Researcher: The target is a DnaJ domain-containing protein from an Anaerolineae bacterium.

Target sequence: MLQDAKLDIAYKQLGLTRDAVEDDVKSAFRKLARECHPDVSHLPKEEAEHRFRAIIEAYTYIRTTNGW

Starting nanobody, numbered sequentially: DVQLVESGGGSVQAGGSLRLSCAASGKYSGLKILGWFRQAPGKEREGVAAGLSNVDLTYYADSVKGRFTVSLDNAENTVYLQMNSLKPEDTALYYCAAGRRYHIAALSPSYYDYWGQGTQVTVSS

The predicted pose of the binder on its target:
Amino acid sequence: MLQDAKLDIAYKQLGLTRDAVEDDVKSAFRKLARECHPDVSHLPKEEAEHRFRAIIEAYTYIRTTNGW
Amino acid sequence: DVQLVESGGGSVQAGGSLRLSCAASGKYSGLKILGWFRQAPGKEREGVAAGLSNVDLTYYADSVKGRFTVSLDNAENTVYLQMNSLKPEDTALYYCAAGRRYHIAALSPSYYDYWGQGTQVTVSS
């Protein structure tokens, strides 16, 4: 199986390792996405939006790569 | 380049249900958010429900939480709004909208690039 450094980075962005199961990845994504909400986040709005999009990109890459 | 057409509006008694559909044509794969908005006569357009494409995130106005469900069908290029337990206050012209960028709590009209013509929902007591 090919090692994909990009895949490892995506798991790290969700606070996980490659051995995480699908439900762990989904739960981590939903928690991180909720934390970016303006009512919760202490980040400036622009920075929170940037992090939100990065989290989505990581999650989407993991799902696509694993066929989920 | 993206065209949105709503359907499924109509008249129903309070407590009833309706399902709105929005068919997208053109370059659907580039859309990041899809939402439903409504406007009653003399009022400003307000966000009702929104879904973010390719992720399992949805957002709802407080007034419709628990009653309305937004869902996406990529195979049919269609977004739906299931409206249950309808109230006279839900009477409005309902619009489908689509946007090219992800946004947190995507219920602001300013986030959306493409708009449908609207479908009327009338709820009588």

Modeller: The structures are computed, so every effect on binding is a prediction rather than a measurement.

Researcher: Would G to S at position 30 of the binder change its binding?

Modeller: No, predicted binding is essentially the same. Neither residue makes steady target contact from this CDR1 position. Elsewhere, binder D56 loses a salt bridge to target K26, at no apparent cost. The starting design remains the parent.

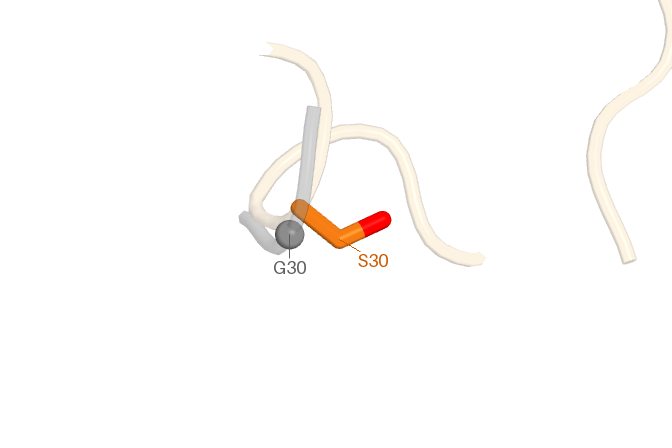
G to S at position 30, with no target residue near enough to draw; close-ups show old side chains in gray, new ones in orange and target residues in blue. Here and below, any dashes link polar atoms that lie close in one sampled model; the text counts only contacts that most of the models share.

Researcher: How do H to S at position 103 and Y to R at position 111 change binding?

Modeller: They boost predicted binding. Both original CDR3 residues only graze the target. Now serine hydrogen-bonds to target E49 and arginine forms a salt bridge with it. That plausibly outweighs arginine's closeness to the target's positive R53 and the loss of the bridge to its K26, though neither replacement can take sole credit. This becomes the parent.

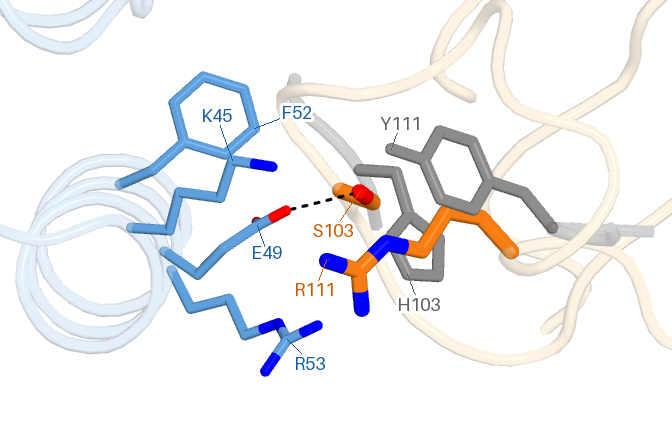
H to S at position 103 and Y to R at position 111, with target K45, E49, F52 and R53.

Researcher: Is A to F at position 105 worth pursuing?

Modeller: Yes, it is predicted to bind better. Alanine in this CDR3 position hardly reaches target E49, whereas phenylalanine rests against target P38, K45 and E49. The ring probably covers proline and the nonpolar stems of those charged side chains. This is the new parent.

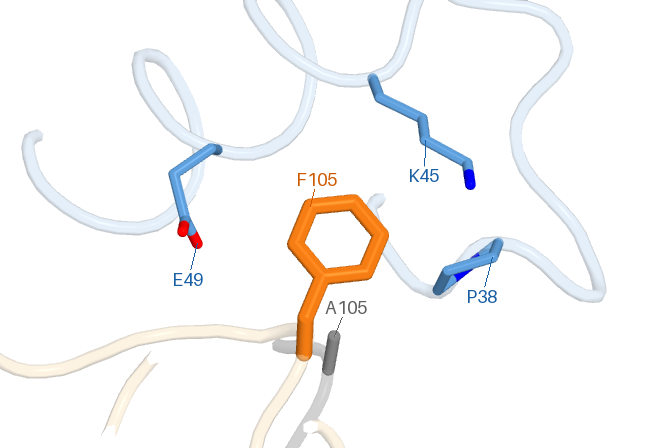
A to F at position 105, with target P38, K45 and E49.

Researcher: Should F to W at position 105 count as a gain in binding?

Modeller: No, it loses binding in the model. Tryptophan keeps target P38 and K45 but gives up E49, suggesting that the larger ring fits less well. Phenylalanine stays.

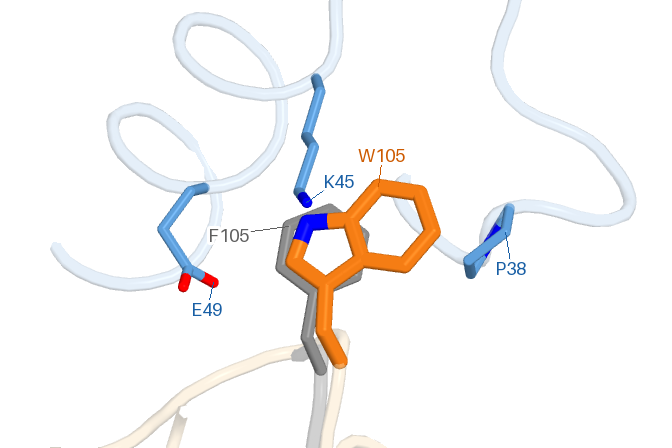
F to W at position 105, with target P38, K45 and E49.

Researcher: With L to Y at position 52, Y to F at position 59 and S to Y at position 103, would binding suffer?

Modeller: Yes, predicted binding suffers badly. In the parent's CDR2, L52 lies against target F52 and Y59 against target H37, while its S103 hydrogen-bonds to target E49. The mutant has no reliable placement, so its contacts cannot identify a cause. The parent stands.

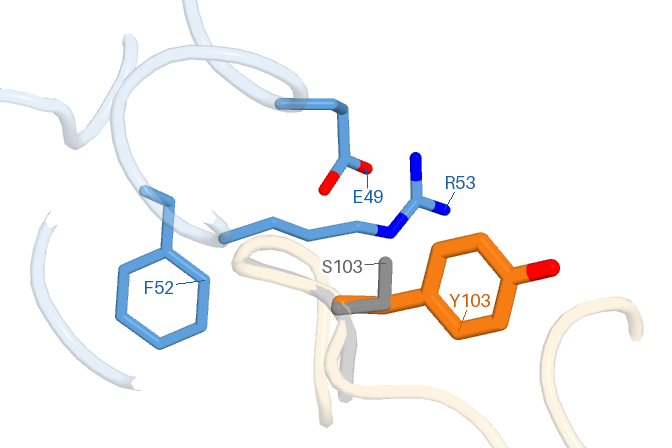
S to Y at position 103, with target E49, F52 and R53.

Researcher: Keep, cut or indifferent: G to E at position 30, D to N at position 56 and I to P at position 104?

Modeller: Keep; predicted binding improves, making this the parent. Binder position 30 still has no steady contact. In CDR2, N56 retains the backbone hydrogen bond to target R30 but gives up the salt bridge. In CDR3, proline sits against target C36, E49 and F52, losing isoleucine's contact with H37 and backbone hydrogen bond to E49.

Binder Y102 also gains target F52 and binder F105 gains target A48, while binder V55 leaves target Y59. Proline may stiffen the loop in a useful shape, but the three replacements share the result.

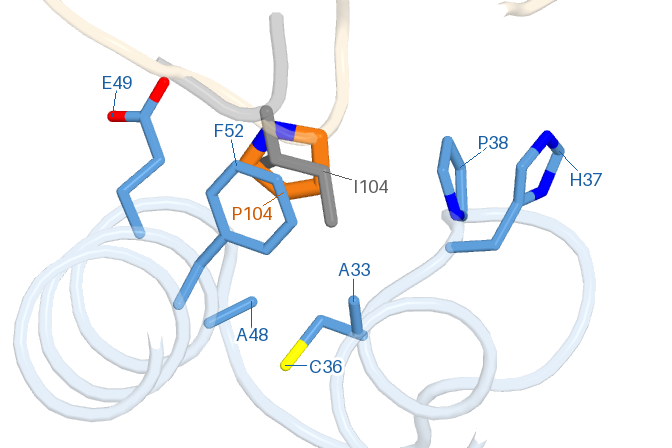
I to P at position 104, with target C36, H37, A48, E49 and F52.

Researcher: Would L to F at position 52, R to V at position 101 and S to E at position 103 make a difference?

Modeller: Yes, predicted binding is far weaker, with no dependable bound structure. The parent uses these positions to touch target F52, R53 and E49, respectively. Glutamate beside the target's E49 could be repelled, but that is conjecture. None is kept.

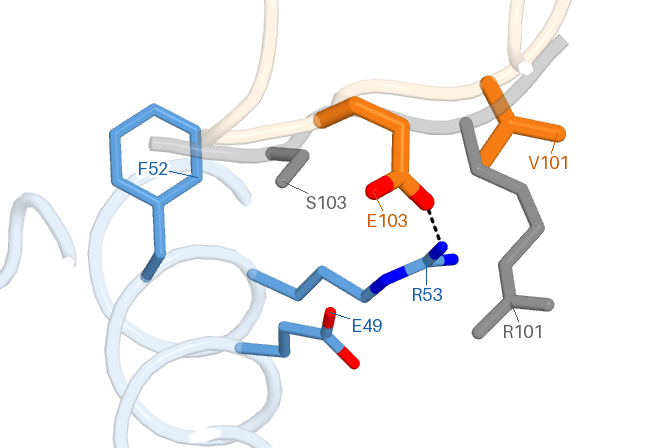
S to E at position 103 and R to V at position 101, with target E49, F52 and R53.

Researcher: Briefly, what does R to V at position 111 do?

Modeller: It leaves predicted binding about as it is. Arginine's packing and salt bridge with target E49 disappear, and valine only brushes target K45 and E49. The bridge therefore seems dispensable, perhaps because water competes for exposed charges. The parent keeps arginine.

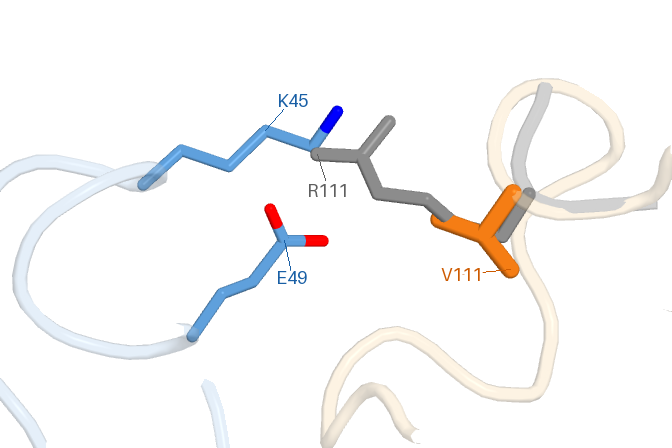
R to V at position 111, with target K45 and E49.

Researcher: Is F to L at position 105 worth taking further?

Modeller: No, it is expected to bind worse. Leucine holds target P38 and K45 but misses A48 and E49. Hydrophobicity alone seems insufficient without phenylalanine's broad, flat face, so the parent is unchanged.

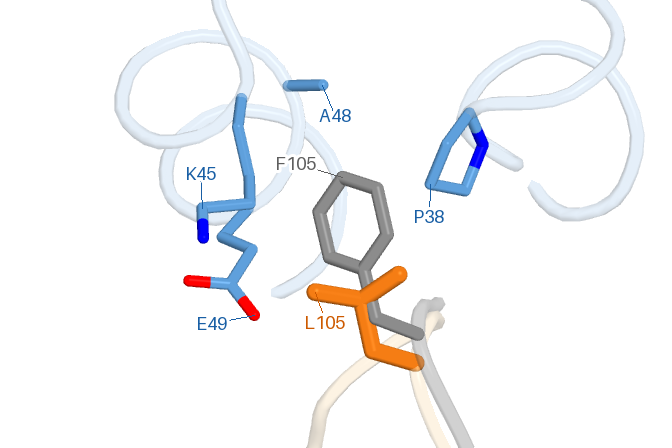
F to L at position 105, with target P38, K45, A48 and E49.

Researcher: Is P to Y at position 104 a gain-of-binding mutant?

Modeller: No, the predicted loss is large. Tyrosine keeps target C36 and F52 and trades E49 for P38. Binder V55 regains target Y59, but binder Y59, Y102 and F105 lose target H37, F52 and A48, respectively. The bulky ring probably displaces the surrounding loops. Proline stays.

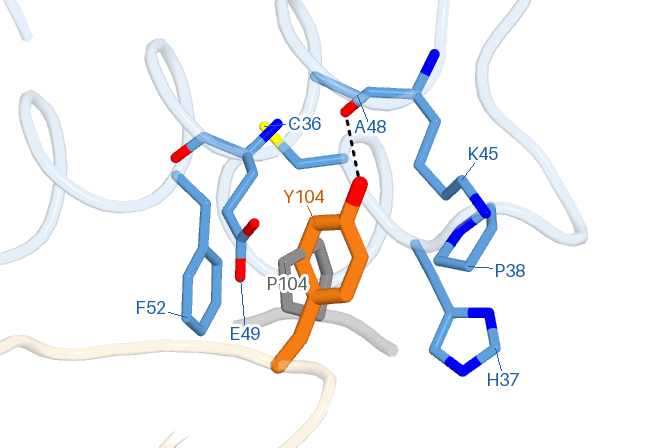
P to Y at position 104, with target C36, P38, E49 and F52.

Researcher: Would binding suffer from F to S at position 105, S to R at position 108 and S to E at position 110?

Modeller: Yes, the prediction is weaker binding. Serine at 105 barely reaches target P38 and E49, abandoning the patch phenylalanine covers. Binder R108 brings a positive charge near the target's positive K45, and position 110 still makes no steady contact. Lost packing and repulsion could both contribute. The parent stands.

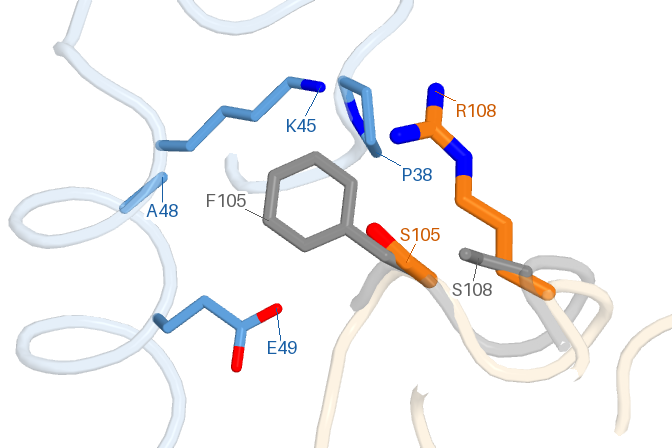
F to S at position 105 and S to R at position 108, with target P38, K45, A48 and E49.

Researcher: What is your call on Y to H at position 59, Y to K at position 102 and S to L at position 103?

Modeller: Cut; predicted binding worsens sharply, and no convincing complex emerges. The parent's Y102 lies against target F52 and I56, with a backbone hydrogen bond to R53, so lysine may suit that hydrophobic spot beside a positive charge poorly. The other replacements alter residues touching target H37 and E49, leaving the cause unresolved.

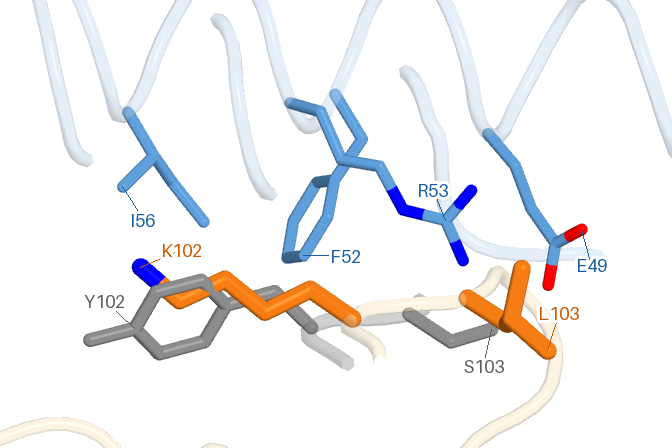
Y to K at position 102 and S to L at position 103, laid onto the parent's pose, with target E49, F52, R53 and I56.

Researcher: Would L to P at position 52 with S to M at position 103 bind any differently?

Modeller: Yes, much more weakly by prediction, and its placement is uncertain. Proline could distort CDR2 where leucine meets target F52, and methionine lacks the hydroxyl serine offers target E49. Either might matter, and neither is kept.

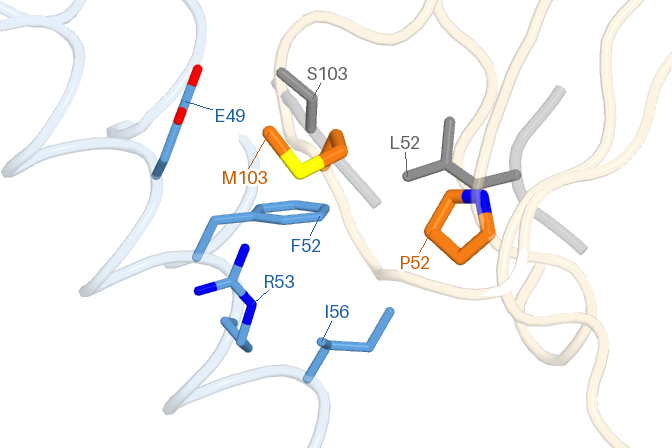
S to M at position 103 and L to P at position 52, with target E49, F52, R53 and I56.

Researcher: How does V to F at position 55 affect binding?

Modeller: It erodes predicted binding. Phenylalanine keeps valine's contact with target F29 and adds target I56 and Y59, but binder L57 loses target F52. The extra bulk may lift its CDR2 neighbor from a more valuable contact. Valine stays.

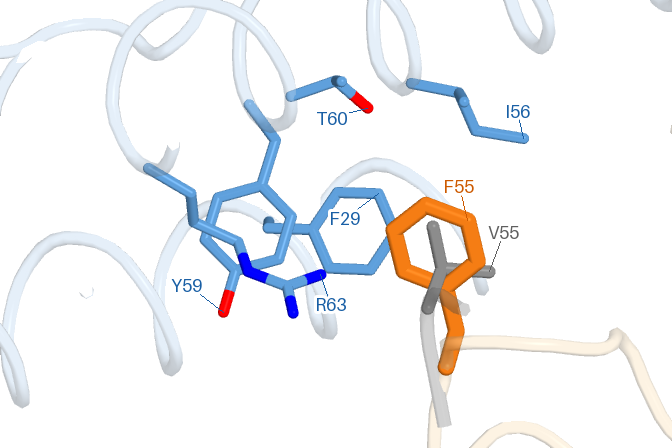
V to F at position 55, with target F29, I56 and Y59.

Researcher: Is R to Q at position 101 with Y to S at position 102 worth pursuing?

Modeller: No, it binds worse in the model. Glutamine still touches target R53 and removes the like-charge pairing, and binder V55 regains target Y59. Serine keeps target F52 and the backbone hydrogen bond to R53 but cannot reach I56. Losing the ring may outweigh any electrostatic relief, although the effects are not separated. The parent stands.

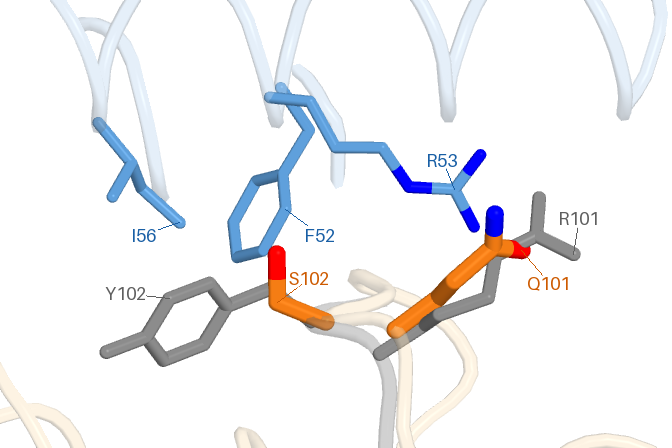
Y to S at position 102 and R to Q at position 101, with target F52, R53 and I56.

Researcher: Does P to A at position 104 count as a gain?

Modeller: No, predicted binding falls. Alanine keeps target C36 and F52 and swaps packing on E49 for a backbone hydrogen bond. As with tyrosine, binder Y102 loses target F52 and binder F105 loses target A48. Since small and large replacements both do this, proline probably helps by positioning its neighbors. It stays.

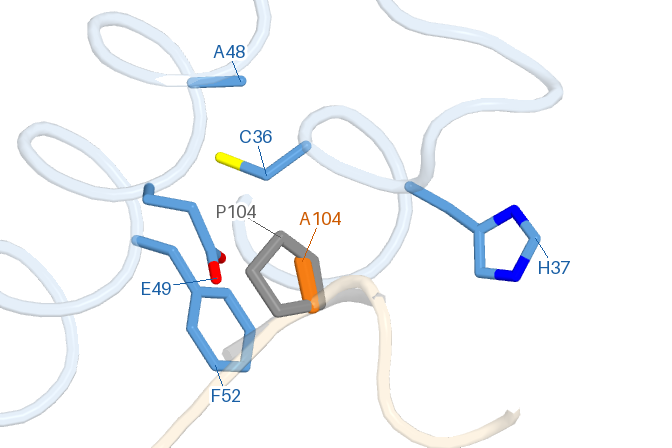
P to A at position 104, with target C36, A48, E49 and F52.

Researcher: Would L to I at position 57, R to N at position 101 and P to Q at position 104 hurt binding?

Modeller: Yes, severely, the model predicts. Isoleucine keeps target F29 but loses F52, while asparagine touches target R53 without the like charge. Glutamine hydrogen-bonds to the backbone of target C36 and A48 and touches P38 and F52. Yet the surrounding contacts shift just as with tyrosine at 104, and the new hydrogen bonds apparently cannot compensate. The parent is retained.

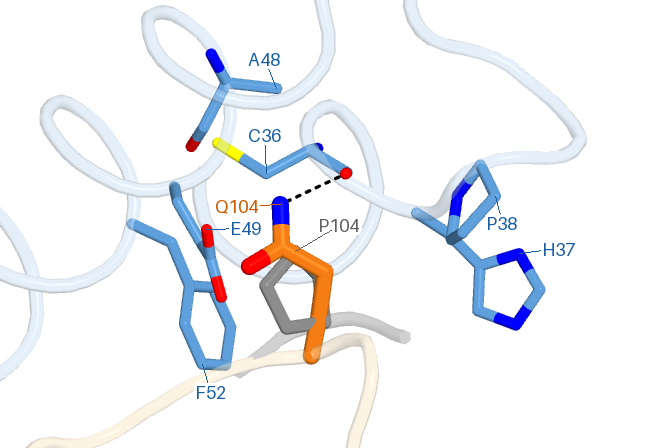
P to Q at position 104, with target C36, P38, A48 and F52.

Researcher: Keep, cut or indifferent on S to Y at position 103 alone?

Modeller: Cut; modelled binding worsens. Tyrosine touches target E49 but loses serine's hydrogen bond to it. Binder F105 also loses target K45 and A48, and binder Y59 loses target H37. This position seems to need a small hydrogen-bonding side chain.

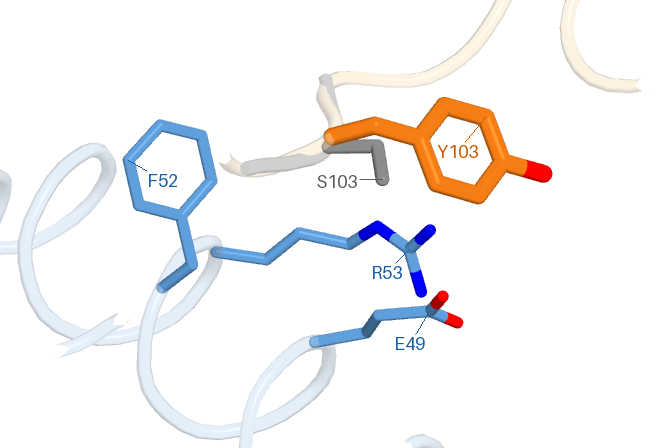
S to Y at position 103, with target E49, F52 and R53.

Researcher: Would N to D at position 54 with L to R at position 57 alter binding?

Modeller: Yes, it is expected to be far weaker. Aspartate preserves the backbone hydrogen bond to target R63, but arginine abandons target F29 and F52 and touches A33 instead. Losing leucine from that aromatic patch is the likelier cause, though it is not isolated. Neither is kept.

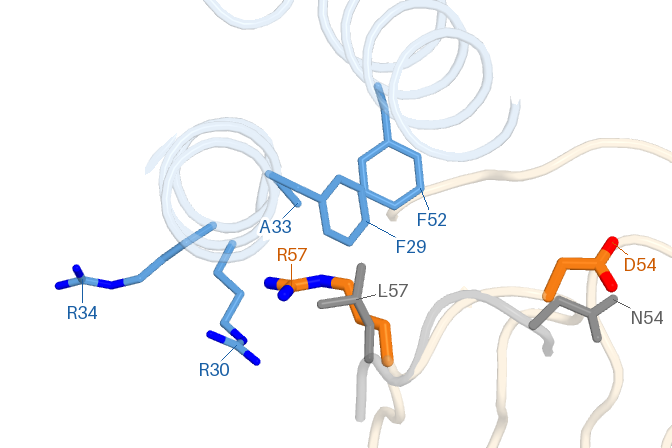
L to R at position 57 and N to D at position 54, with target F29, R30, A33 and F52.

Researcher: Which design is best overall?

Modeller: The parent carrying E30, N56, S103, P104, F105 and R111. It is predicted to bind far better than the starting nanobody, with moderate confidence in its interface.

Final sequence: DVQLVESGGGSVQAGGSLRLSCAASGKYSELKILGWFRQAPGKEREGVAAGLSNVNLTYYADSVKGRFTVSLDNAENTVYLQMNSLKPEDTALYYCAAGRRYSPFALSPSRYDYWGQGTQVTVSS

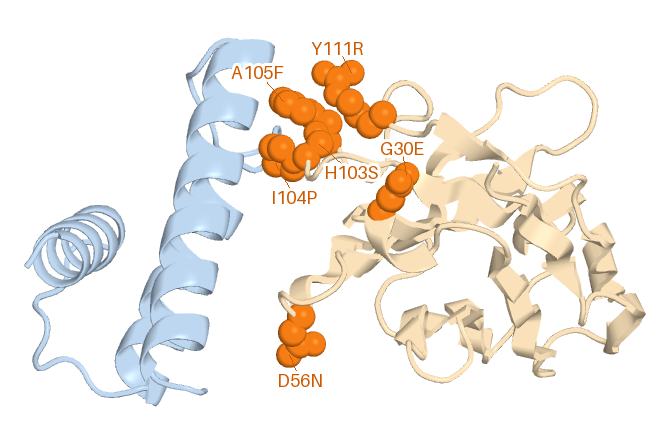
The final complex, with the target pale blue, the binder pale orange and side chains that differ from the start as orange spheres.

Researcher: What does this target want from a binder?

Modeller: The predictions favor close packing around target F52 and E49. In the binder's CDR3, that means phenylalanine at 105 across target P38, K45, A48 and E49, proline at 104 against C36 and F52, and a small hydrogen-bonding residue at 103 for E49. Tyrosine at 102, covering target F52 and I56, also looks useful.

In CDR2, they favor valine at 55 and leucines at 52 and 57 over the target's F29 and F52, with backbone hydrogen bonds from binder 54 and 56 to target R63 and R30. The support for both leucines and for Y102 comes only from combined replacements. The salt bridge from binder 111 appears optional.

The predictions argue against extra bulk at binder 55, 103 or 104, against larger or smaller substitutes for F105, and, less certainly, against charges on the hydrophobic patch. An added contact seems a poor trade when it dislodges its neighbors.